Sequence changes in a nanobody designed against dynein light chain

The target is dynein light chain from Digenea: MDRSYGRALRSMNDRVNTCIVKCVDMSEEMQQEAIAVSTTALQEYNIEKDIAKYIKKEFDKQYGPPWHCIVGRNYGSYVTHEVNHFIYFYSGQTAILLFRSG

The starting nanobody, numbered sequentially along its chain, is: QVQLQESGGGSVQAGGSLKLSCAASGRTRTFINIGWFRQAPGQDREFVATINVLGITKYADSVKGRFTISRDNAKNTGYLQMNSLKPEDTAVYYCAARGPGSRLPPGEYDYWGQGTQVTVSS

Predicted complex (target, then binder):
């Protein structure tokens, strides 16, 4: 089981405007929430783990636990998720995986 | 408290251009939507343009092709580039924004600015 301990992402904040959704099973409204919450997280925190923690906690609050979030660069993933509760997207070079499963 | 502040308004001759900006005071979470509305004296406030956090836009028919809405998600700032202005565009322009986690119905806005006057003389 790997926990993400990220590098500082200060330069990545300048690339937030290039969000690209790669894979989604999520309503349009929830997608917009995910992008907005993640944009805030990328500005407030420099460490990938702290960014992921912020996003997960906001989604737990808004939509109910248990959400999971992984933030980083150049990683593979394979997860089981609840229907309509999965998004994987890039903000600049940062990949963000957010899903509900449990 | 989130307060929106418009800037960039003023007077211009017909055919001219203005660029409006909308910024939030203090620390704010990234907005879901940013929109522009306008109100001429004696008229109802009307929709001008909106842009969501993914960059998808919508325009009123009366401004299509002449106005361009944009945003900078990192700065949480919205912009309205107004080209080929007509006297009919004269109005107070209001910025509006919808925050994350809003419980308002879709298409409604949590925050409103005080407005900036745009006057287009013939």
């Amino acid at each position: 089981m790997d926990r993400s301990y990220g590098r500082a992402l200060r330069s990545m904040n300048d690339r937030v405007n290039t969000c690209i959704v790669k894979c989604v099973d999520m309503s349009e409204e929830m997608q917009q929430e995910a992008i907005a919450v993640s944009t805030t997280a990328l500005q407030e925190y420099n460490i990938e783990k702290d960014i992921a923690k912020y996003i997960k906690k906001e989604f737990d609050k808004q939509y109910g636990p248990p959400w999971h979030c992984i933030v980083g660069r150049n990683y593979g993933s394979y997860v089981t998720h609840e229907v309509n509760h999965f998004i994987y997207f890039y903000s600049g070079q940062t990949a963000i995986l957010l899903f509900r499963s449990g | 408290q989130v307060q929106l502040q418009e800037s960039g308004g003023g007077s211009v001759q017909a055919g001219g251009s203005l660029k409006l900006s909308c910024a939030a005071s203090g620390r704010t979470r990234t907005f879901i939507n940013i929109g522009w509305f306008r109100q001429a004296p004696g008229q109802d406030r009307e929709f001008v343009a909106t842009i969501n956090v993914l960059g998808i836009t919508k325009y009123a028919d009366s401004v299509k092709g002449r106005f361009t809405i944009s945003r900078d998600n990192a700065k949480n700032t919205g912009y309205l580039q107004m080209n080929s202005l007509k006297p009919e565009d004269t109005a107070v322009y209001y910025c509006a924004a919808r925050g994350p986690g809003s419980r308002l119905p879709p298409g409604e806005y949590d925050y409103w600015g005080q407005g900036t006057q745009v006057t287009v003389s013939s």

All structures and outcomes are computed rather than measured, with the effect of each change inferred from the predicted interface.

1. Relative to the starting design, which is the first baseline, V53Q makes the nanobody a far poorer predicted binder. Val53, in CDR2, lies against Gln32, Ile35 and Ala36 on a target helix. Glutamine is longer and polar, and may be ill suited to this largely nonpolar spot. The candidate has no reliable binding pose, so its contacts cannot be read, and it is set aside.

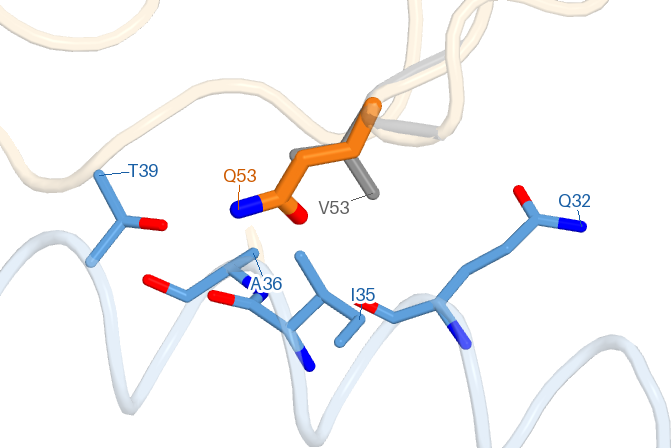
V53Q overlaid on the baseline pose near target Gln32, Ile35, Ala36 and Thr39, with the old side chain gray, the new one orange and target residues blue. Only one of the repeated predictions is pictured each time, with dashes for its possible hydrogen bonds; the text counts only contacts that most of the models share.

2. G101E is predicted to strongly disfavor complex formation. Gly101, in CDR3, hydrogen bonds through its backbone to target Glu33, whereas the glutamate candidate cannot be placed with confidence. An added negative charge near target Glu33 and Glu58 could plausibly be repelled. The baseline stands.

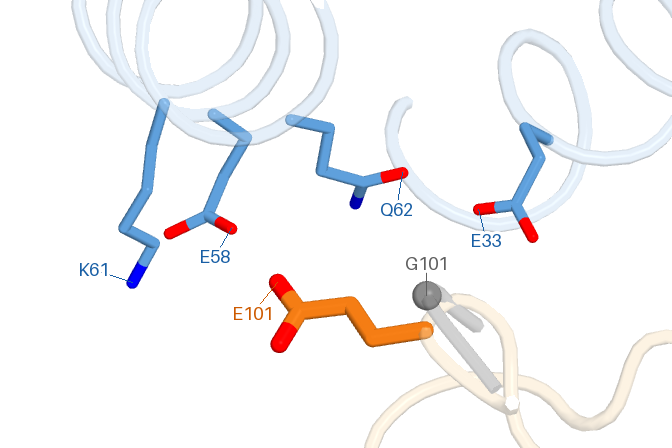
G101E overlaid on the baseline pose, with target Glu33, Glu58, Lys61 and Gln62.

3. With G101N, modelled binding is much looser than in the baseline. Asparagine is uncharged, yet again no dependable pose emerges in which to look for the backbone bond to target Glu33. Charge alone therefore seems an incomplete explanation at this position, and the change is dropped.

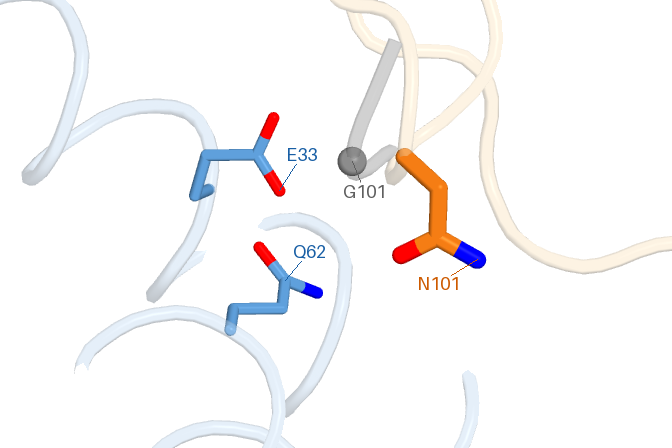
G101N overlaid on the baseline pose beside target Glu33 and Gln62.

4. R29Y+T30S yields a much poorer predicted binder than the baseline. In CDR1, Arg29 rests against target Thr40 and forms a salt bridge with Glu58. Its neighbor Thr30 contacts target Ala36 and Thr39 and hydrogen bonds to Thr40 through both backbone and side chain. The pair removes a positive charge and a methyl group, and either loss could matter. The pose becomes uncertain, and neither change is kept.

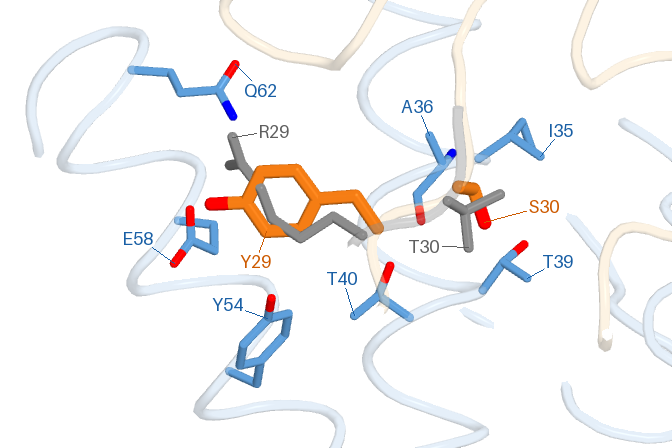
R29Y+T30S overlaid on the baseline pose, with target residues including Ala36, Thr39, Thr40 and Glu58.

5. G101S is expected to weigh heavily against complex formation. Serine is only a modest addition to glycine, but the pose that held the backbone bond to target Glu33 is no longer reliably found. A polar group may be poorly accommodated here even when it is small. Gly101 stays.

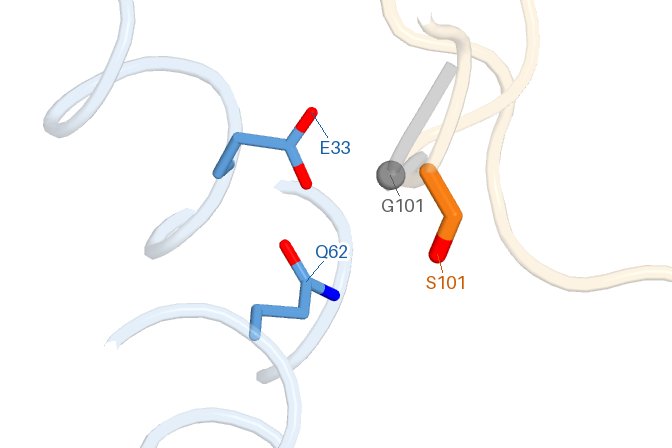
G101S overlaid on the baseline pose next to target Glu33 and Gln62.

6. For P100V, predicted binding is tighter than in the baseline. Pro100, in CDR3, only grazes target Glu33, while valine settles against target Val37. The gain probably comes from this meeting of hydrophobic side chains, although removing proline also frees the loop backbone. This candidate becomes the baseline.

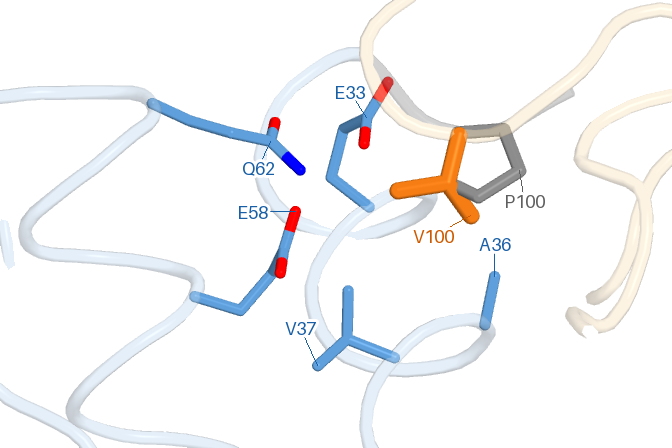
P100V with target Glu33, Ala36, Val37, Glu58 and Gln62.

7. Against the new baseline, V53F makes the nanobody a far poorer predicted binder. The close fit of Val53 with target Gln32, Ile35 and Ala36 gives way to an uncertain pose. Phenylalanine is as nonpolar as the site could require, so its bulk is the likelier problem. Valine is retained.

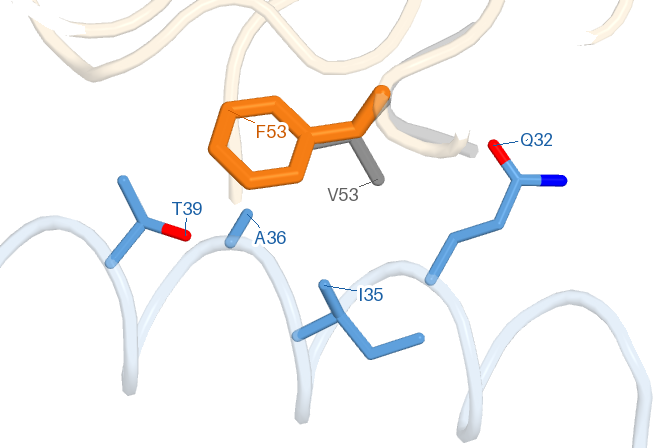
V53F with target Gln32, Ile35, Ala36 and Thr39.

8. F31M is computed to strongly disfavor the complex. Phe31, in CDR1, has only marginal contact with target Ala36, and methionine makes no consistent contact at all. So small a difference does not explain the result. The ring may instead support the shape of its own loop, and it is left in place.

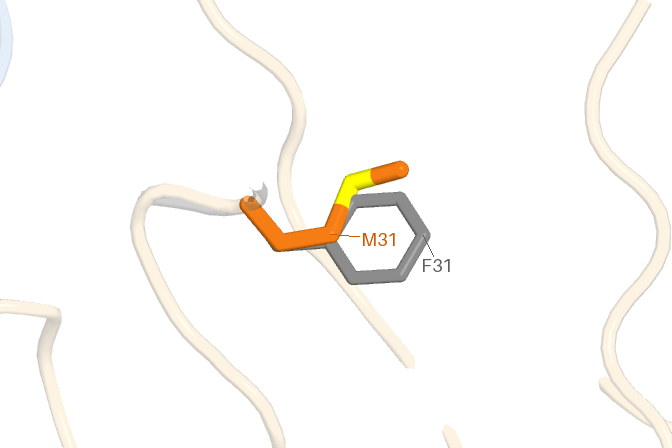
F31M, with no target residue close enough to be drawn.

9. With R27G, modelled binding is about the same as in the baseline. Arg27, in CDR1, forms a salt bridge with target Glu44 in the starting design but only brushes it in the current baseline, and glycine has no lasting contact. This charge pair appears to contribute little here. The change is not adopted.

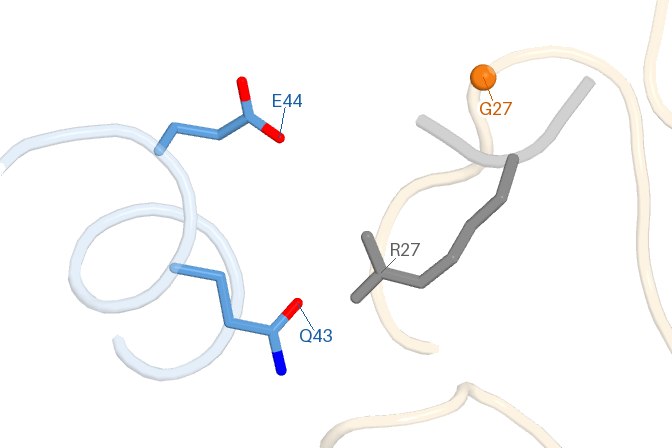
R27G near target Gln43 and Glu44.

10. R29I+V53L gives a far poorer predicted binder than the baseline, with no trustworthy pose. Isoleucine cannot reproduce the salt bridge from Arg29 to target Glu58, though it does remove a positive charge from the vicinity of target Lys61. Leucine, larger than Val53, may crowd target Gln32, Ile35 and Ala36. The two effects cannot be separated, and both changes are discarded.

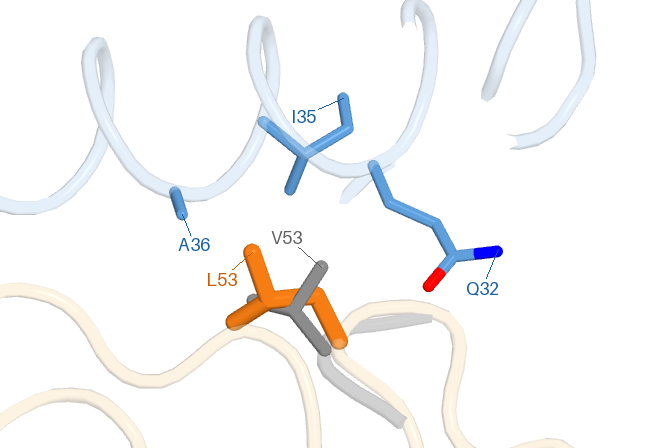
V53L, from R29I+V53L, overlaid on the baseline pose with target Gln32, Ile35 and Ala36.

11. L104R+P106E is predicted to favor complex formation. Neither CDR3 position touches the target consistently, before or after the change, so contacts do not account for the gain. Replacing two nonpolar residues with charged ones might alter how the loop is held, but neither is tested alone. Both are carried into the new baseline.

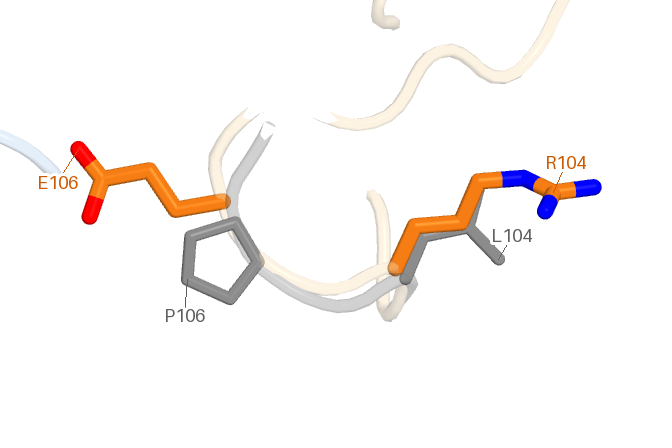
L104R+P106E, with no target residue near enough to be shown.

12. For G101T, the expected binding is much looser than in the baseline. Threonine keeps the backbone hydrogen bond to target Glu33 and adds contact with target Gln62. However, binder Val100 loses its contacts with target Ala36 and Val37, and framework Ala74 loses its backbone bond to target Gln43. The short, polar branch seems to disturb neighboring packing while offering little in return. It is not kept.

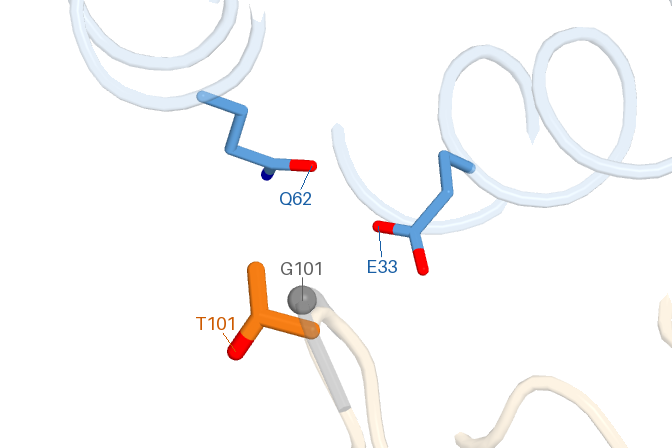
G101T with target Glu33 and Gln62.

13. Relative to the baseline, G101F makes the nanobody a far better predicted binder. The backbone bond to target Glu33 persists, and the ring now lies among target Glu33, Val37, Glu58, Phe59, Gln62 and Tyr63, spanning two helices. Elsewhere, binder Ile32 gains contact with target Glu29, and framework Asn73 meets target Val16 and hydrogen bonds to its backbone. A large nonpolar ring apparently fills a partly aromatic pocket that glycine leaves empty and the polar replacements suit poorly. This candidate becomes the baseline.

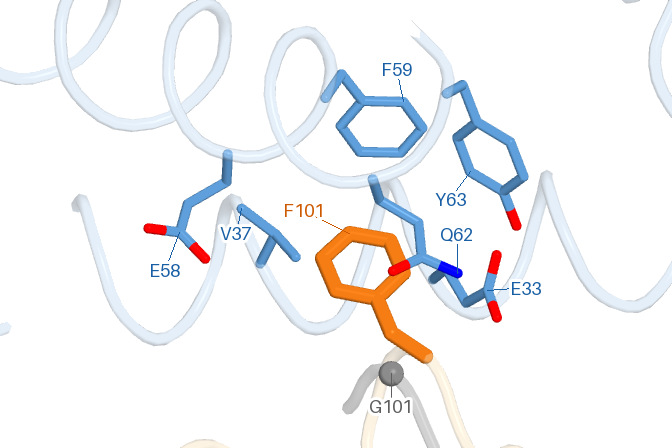
G101F among target Glu33, Val37, Glu58, Phe59, Gln62 and Tyr63.

14. R27Y+I32N is expected to strongly disfavor complex formation. Tyr27 loses the salt bridge that Arg27 makes with target Glu44 in this baseline. Asn32, also in CDR1, stays against target Gln32 and Glu33 but trades the packing of Ile32 with Glu29 for a hydrogen bond. Binder Val100 gains contact with target Glu33, while framework Asp72 and Asn73 lose their respective bonds to target Asn17 and Val16. The earlier tolerance of R27G casts suspicion on I32N, although that test used another baseline and the change is never isolated. Neither is retained.

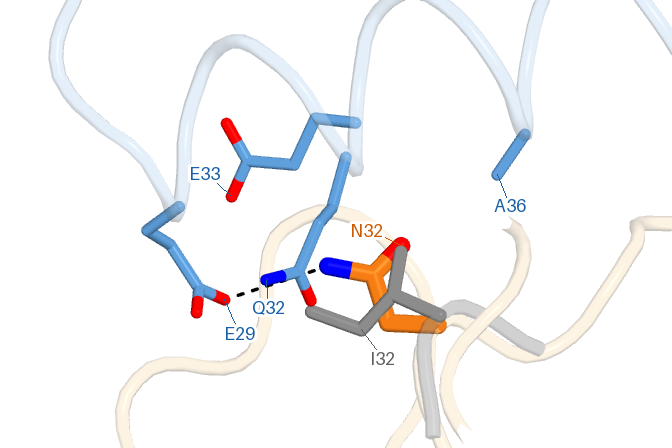
I32N, from R27Y+I32N, with target Glu29, Gln32, Glu33 and Ala36.

15. With V53A, predicted binding is looser than in the baseline. Alanine still touches target Ile35 and gains a backbone hydrogen bond to Gln32, but gives up the packing of valine against Gln32 and Ala36. Binder Leu54 picks up target Val21 and its own backbone bond to Gln32, while binder Asn73 stops packing with target Val16. The new contacts apparently fail to compensate for an underfilled site, and Val53 remains.

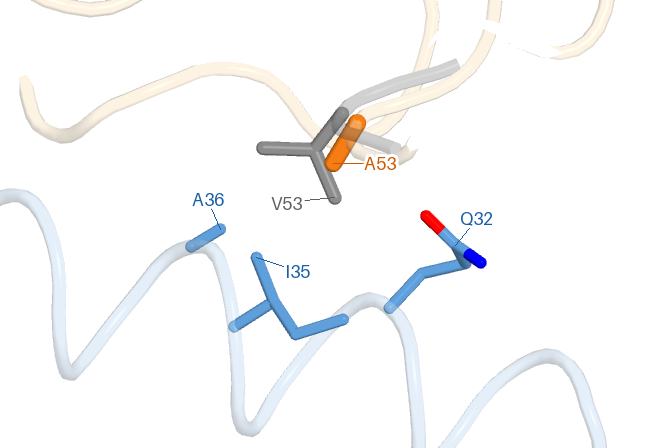
V53A with target Gln32, Ile35 and Ala36.

16. F101R produces a much poorer predicted binder than the baseline. Arginine preserves the backbone bond to target Glu33, forms a salt bridge with Glu58 and lies along Lys61 and Gln62, which puts it near the like charge of the lysine. It abandons target Val37, Phe59 and Tyr63, and the contacts of binder Ile32 with Glu29 and binder Asn73 with Val16 disappear. A salt bridge seems a poor substitute for filling the pocket, so Phe101 is kept.

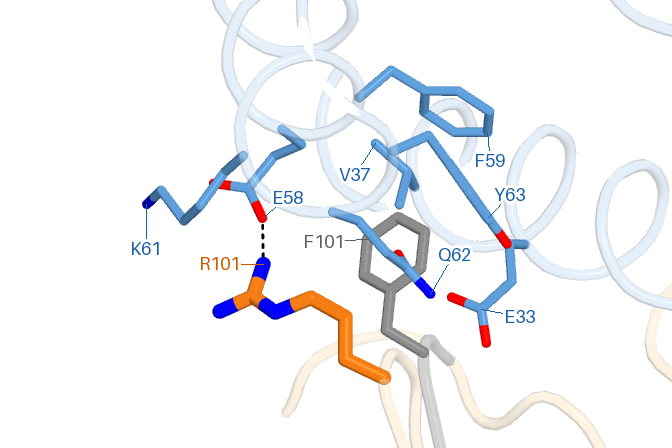
F101R with target residues including Val37, Glu58, Phe59, Lys61 and Tyr63.

17. T30V+N33T is computed to leave complex formation essentially unaffected. Val30, similar in shape to threonine, keeps the contacts with target Ala36 and Thr39 and the backbone bond to Thr40, losing only the side-chain bond. Binder position 33 merely skims target Gln32 with either residue. Binder Asn73 gains a backbone bond to target Gln43, and binder Val100 exchanges target Ala36 for Glu33. The Thr30 hydroxyl thus appears dispensable, unless the other change masks its loss. The baseline is unchanged.

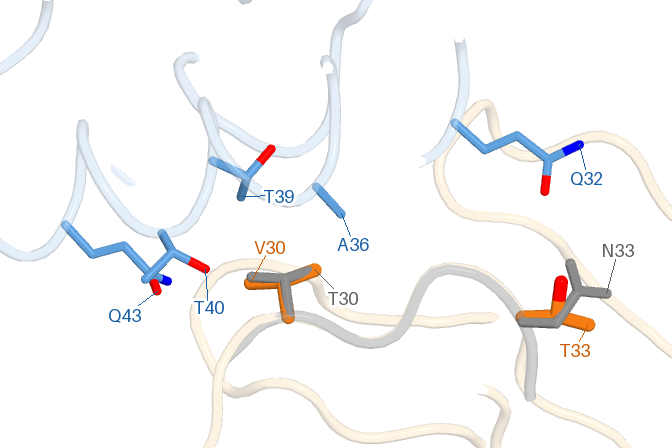
T30V+N33T with target Gln32, Ala36, Thr39, Thr40 and Gln43.

18. For R98Y, modelled binding is far looser than in the baseline. Arg98, in CDR3, forms a salt bridge with target Glu29, whereas tyrosine finds no stable partner. The nanobody shifts on the target, separating binder Ile32 from Glu29 and binder Asn73 from Val16. The charge pair probably helps to fix the orientation of the whole binder, and the change is rejected.

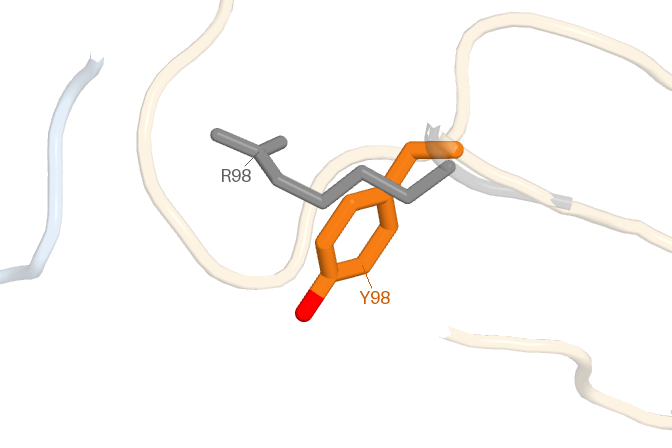
R98Y with the baseline binder overlaid on the new pose, where no target residue is close enough to be drawn.

The best design overall is candidate 13, which carries P100V+G101F+L104R+P106E. Its interface is modelled with confidence, and it is predicted to bind far better than the starting nanobody.

Its sequence is: QVQLQESGGGSVQAGGSLKLSCAASGRTRTFINIGWFRQAPGQDREFVATINVLGITKYADSVKGRFTISRDNAKNTGYLQMNSLKPEDTAVYYCAARGVFSRRPEGEYDYWGQGTQVTVSS

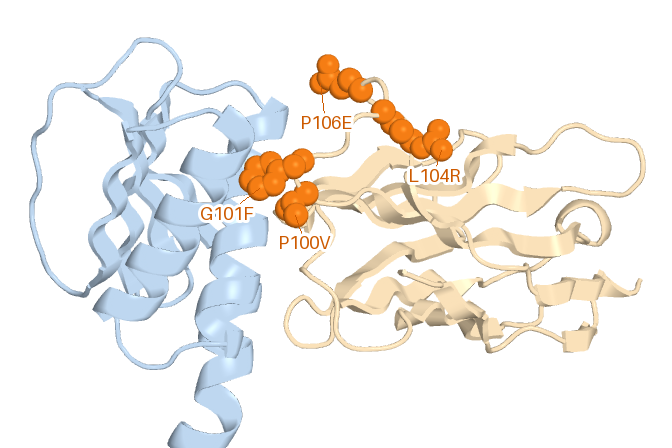
The final complex, with the target pale blue, the binder pale orange and the side chains that differ from the start as orange spheres.

The predictions favor a binder that fits nonpolar side chains closely to the target helix running from Glu29 to Glu44. The clearest preference is for phenylalanine at binder position 101, reaching target Val37, Phe59 and Tyr63 while its backbone bonds to Glu33. Every polar or charged residue tried there fares badly. Valine is favored at binder position 100, against target Ala36 and Val37, and at position 53, against Ile35 and Ala36, where smaller, bulkier and polar replacements all do worse. Binder position 30 appears to accept either threonine or valine, both of which keep a backbone bond to target Thr40.

Around this core, the predictions favor keeping binder Arg98 opposite target Glu29, and Phe31 despite its minimal contact. Evidence for Ile32, and for Arg29 opposite target Glu58, is weaker because each is changed only in a pair. Binder Arg27 appears less important. Arg104 and Glu106 are favored together for reasons the contacts leave open, even though Glu106 ends up near the like charge of target Glu29. The main thing to avoid is trading well-fitted nonpolar packing for a new hydrogen bond or salt bridge, an exchange that repeatedly accompanies weaker predicted binding.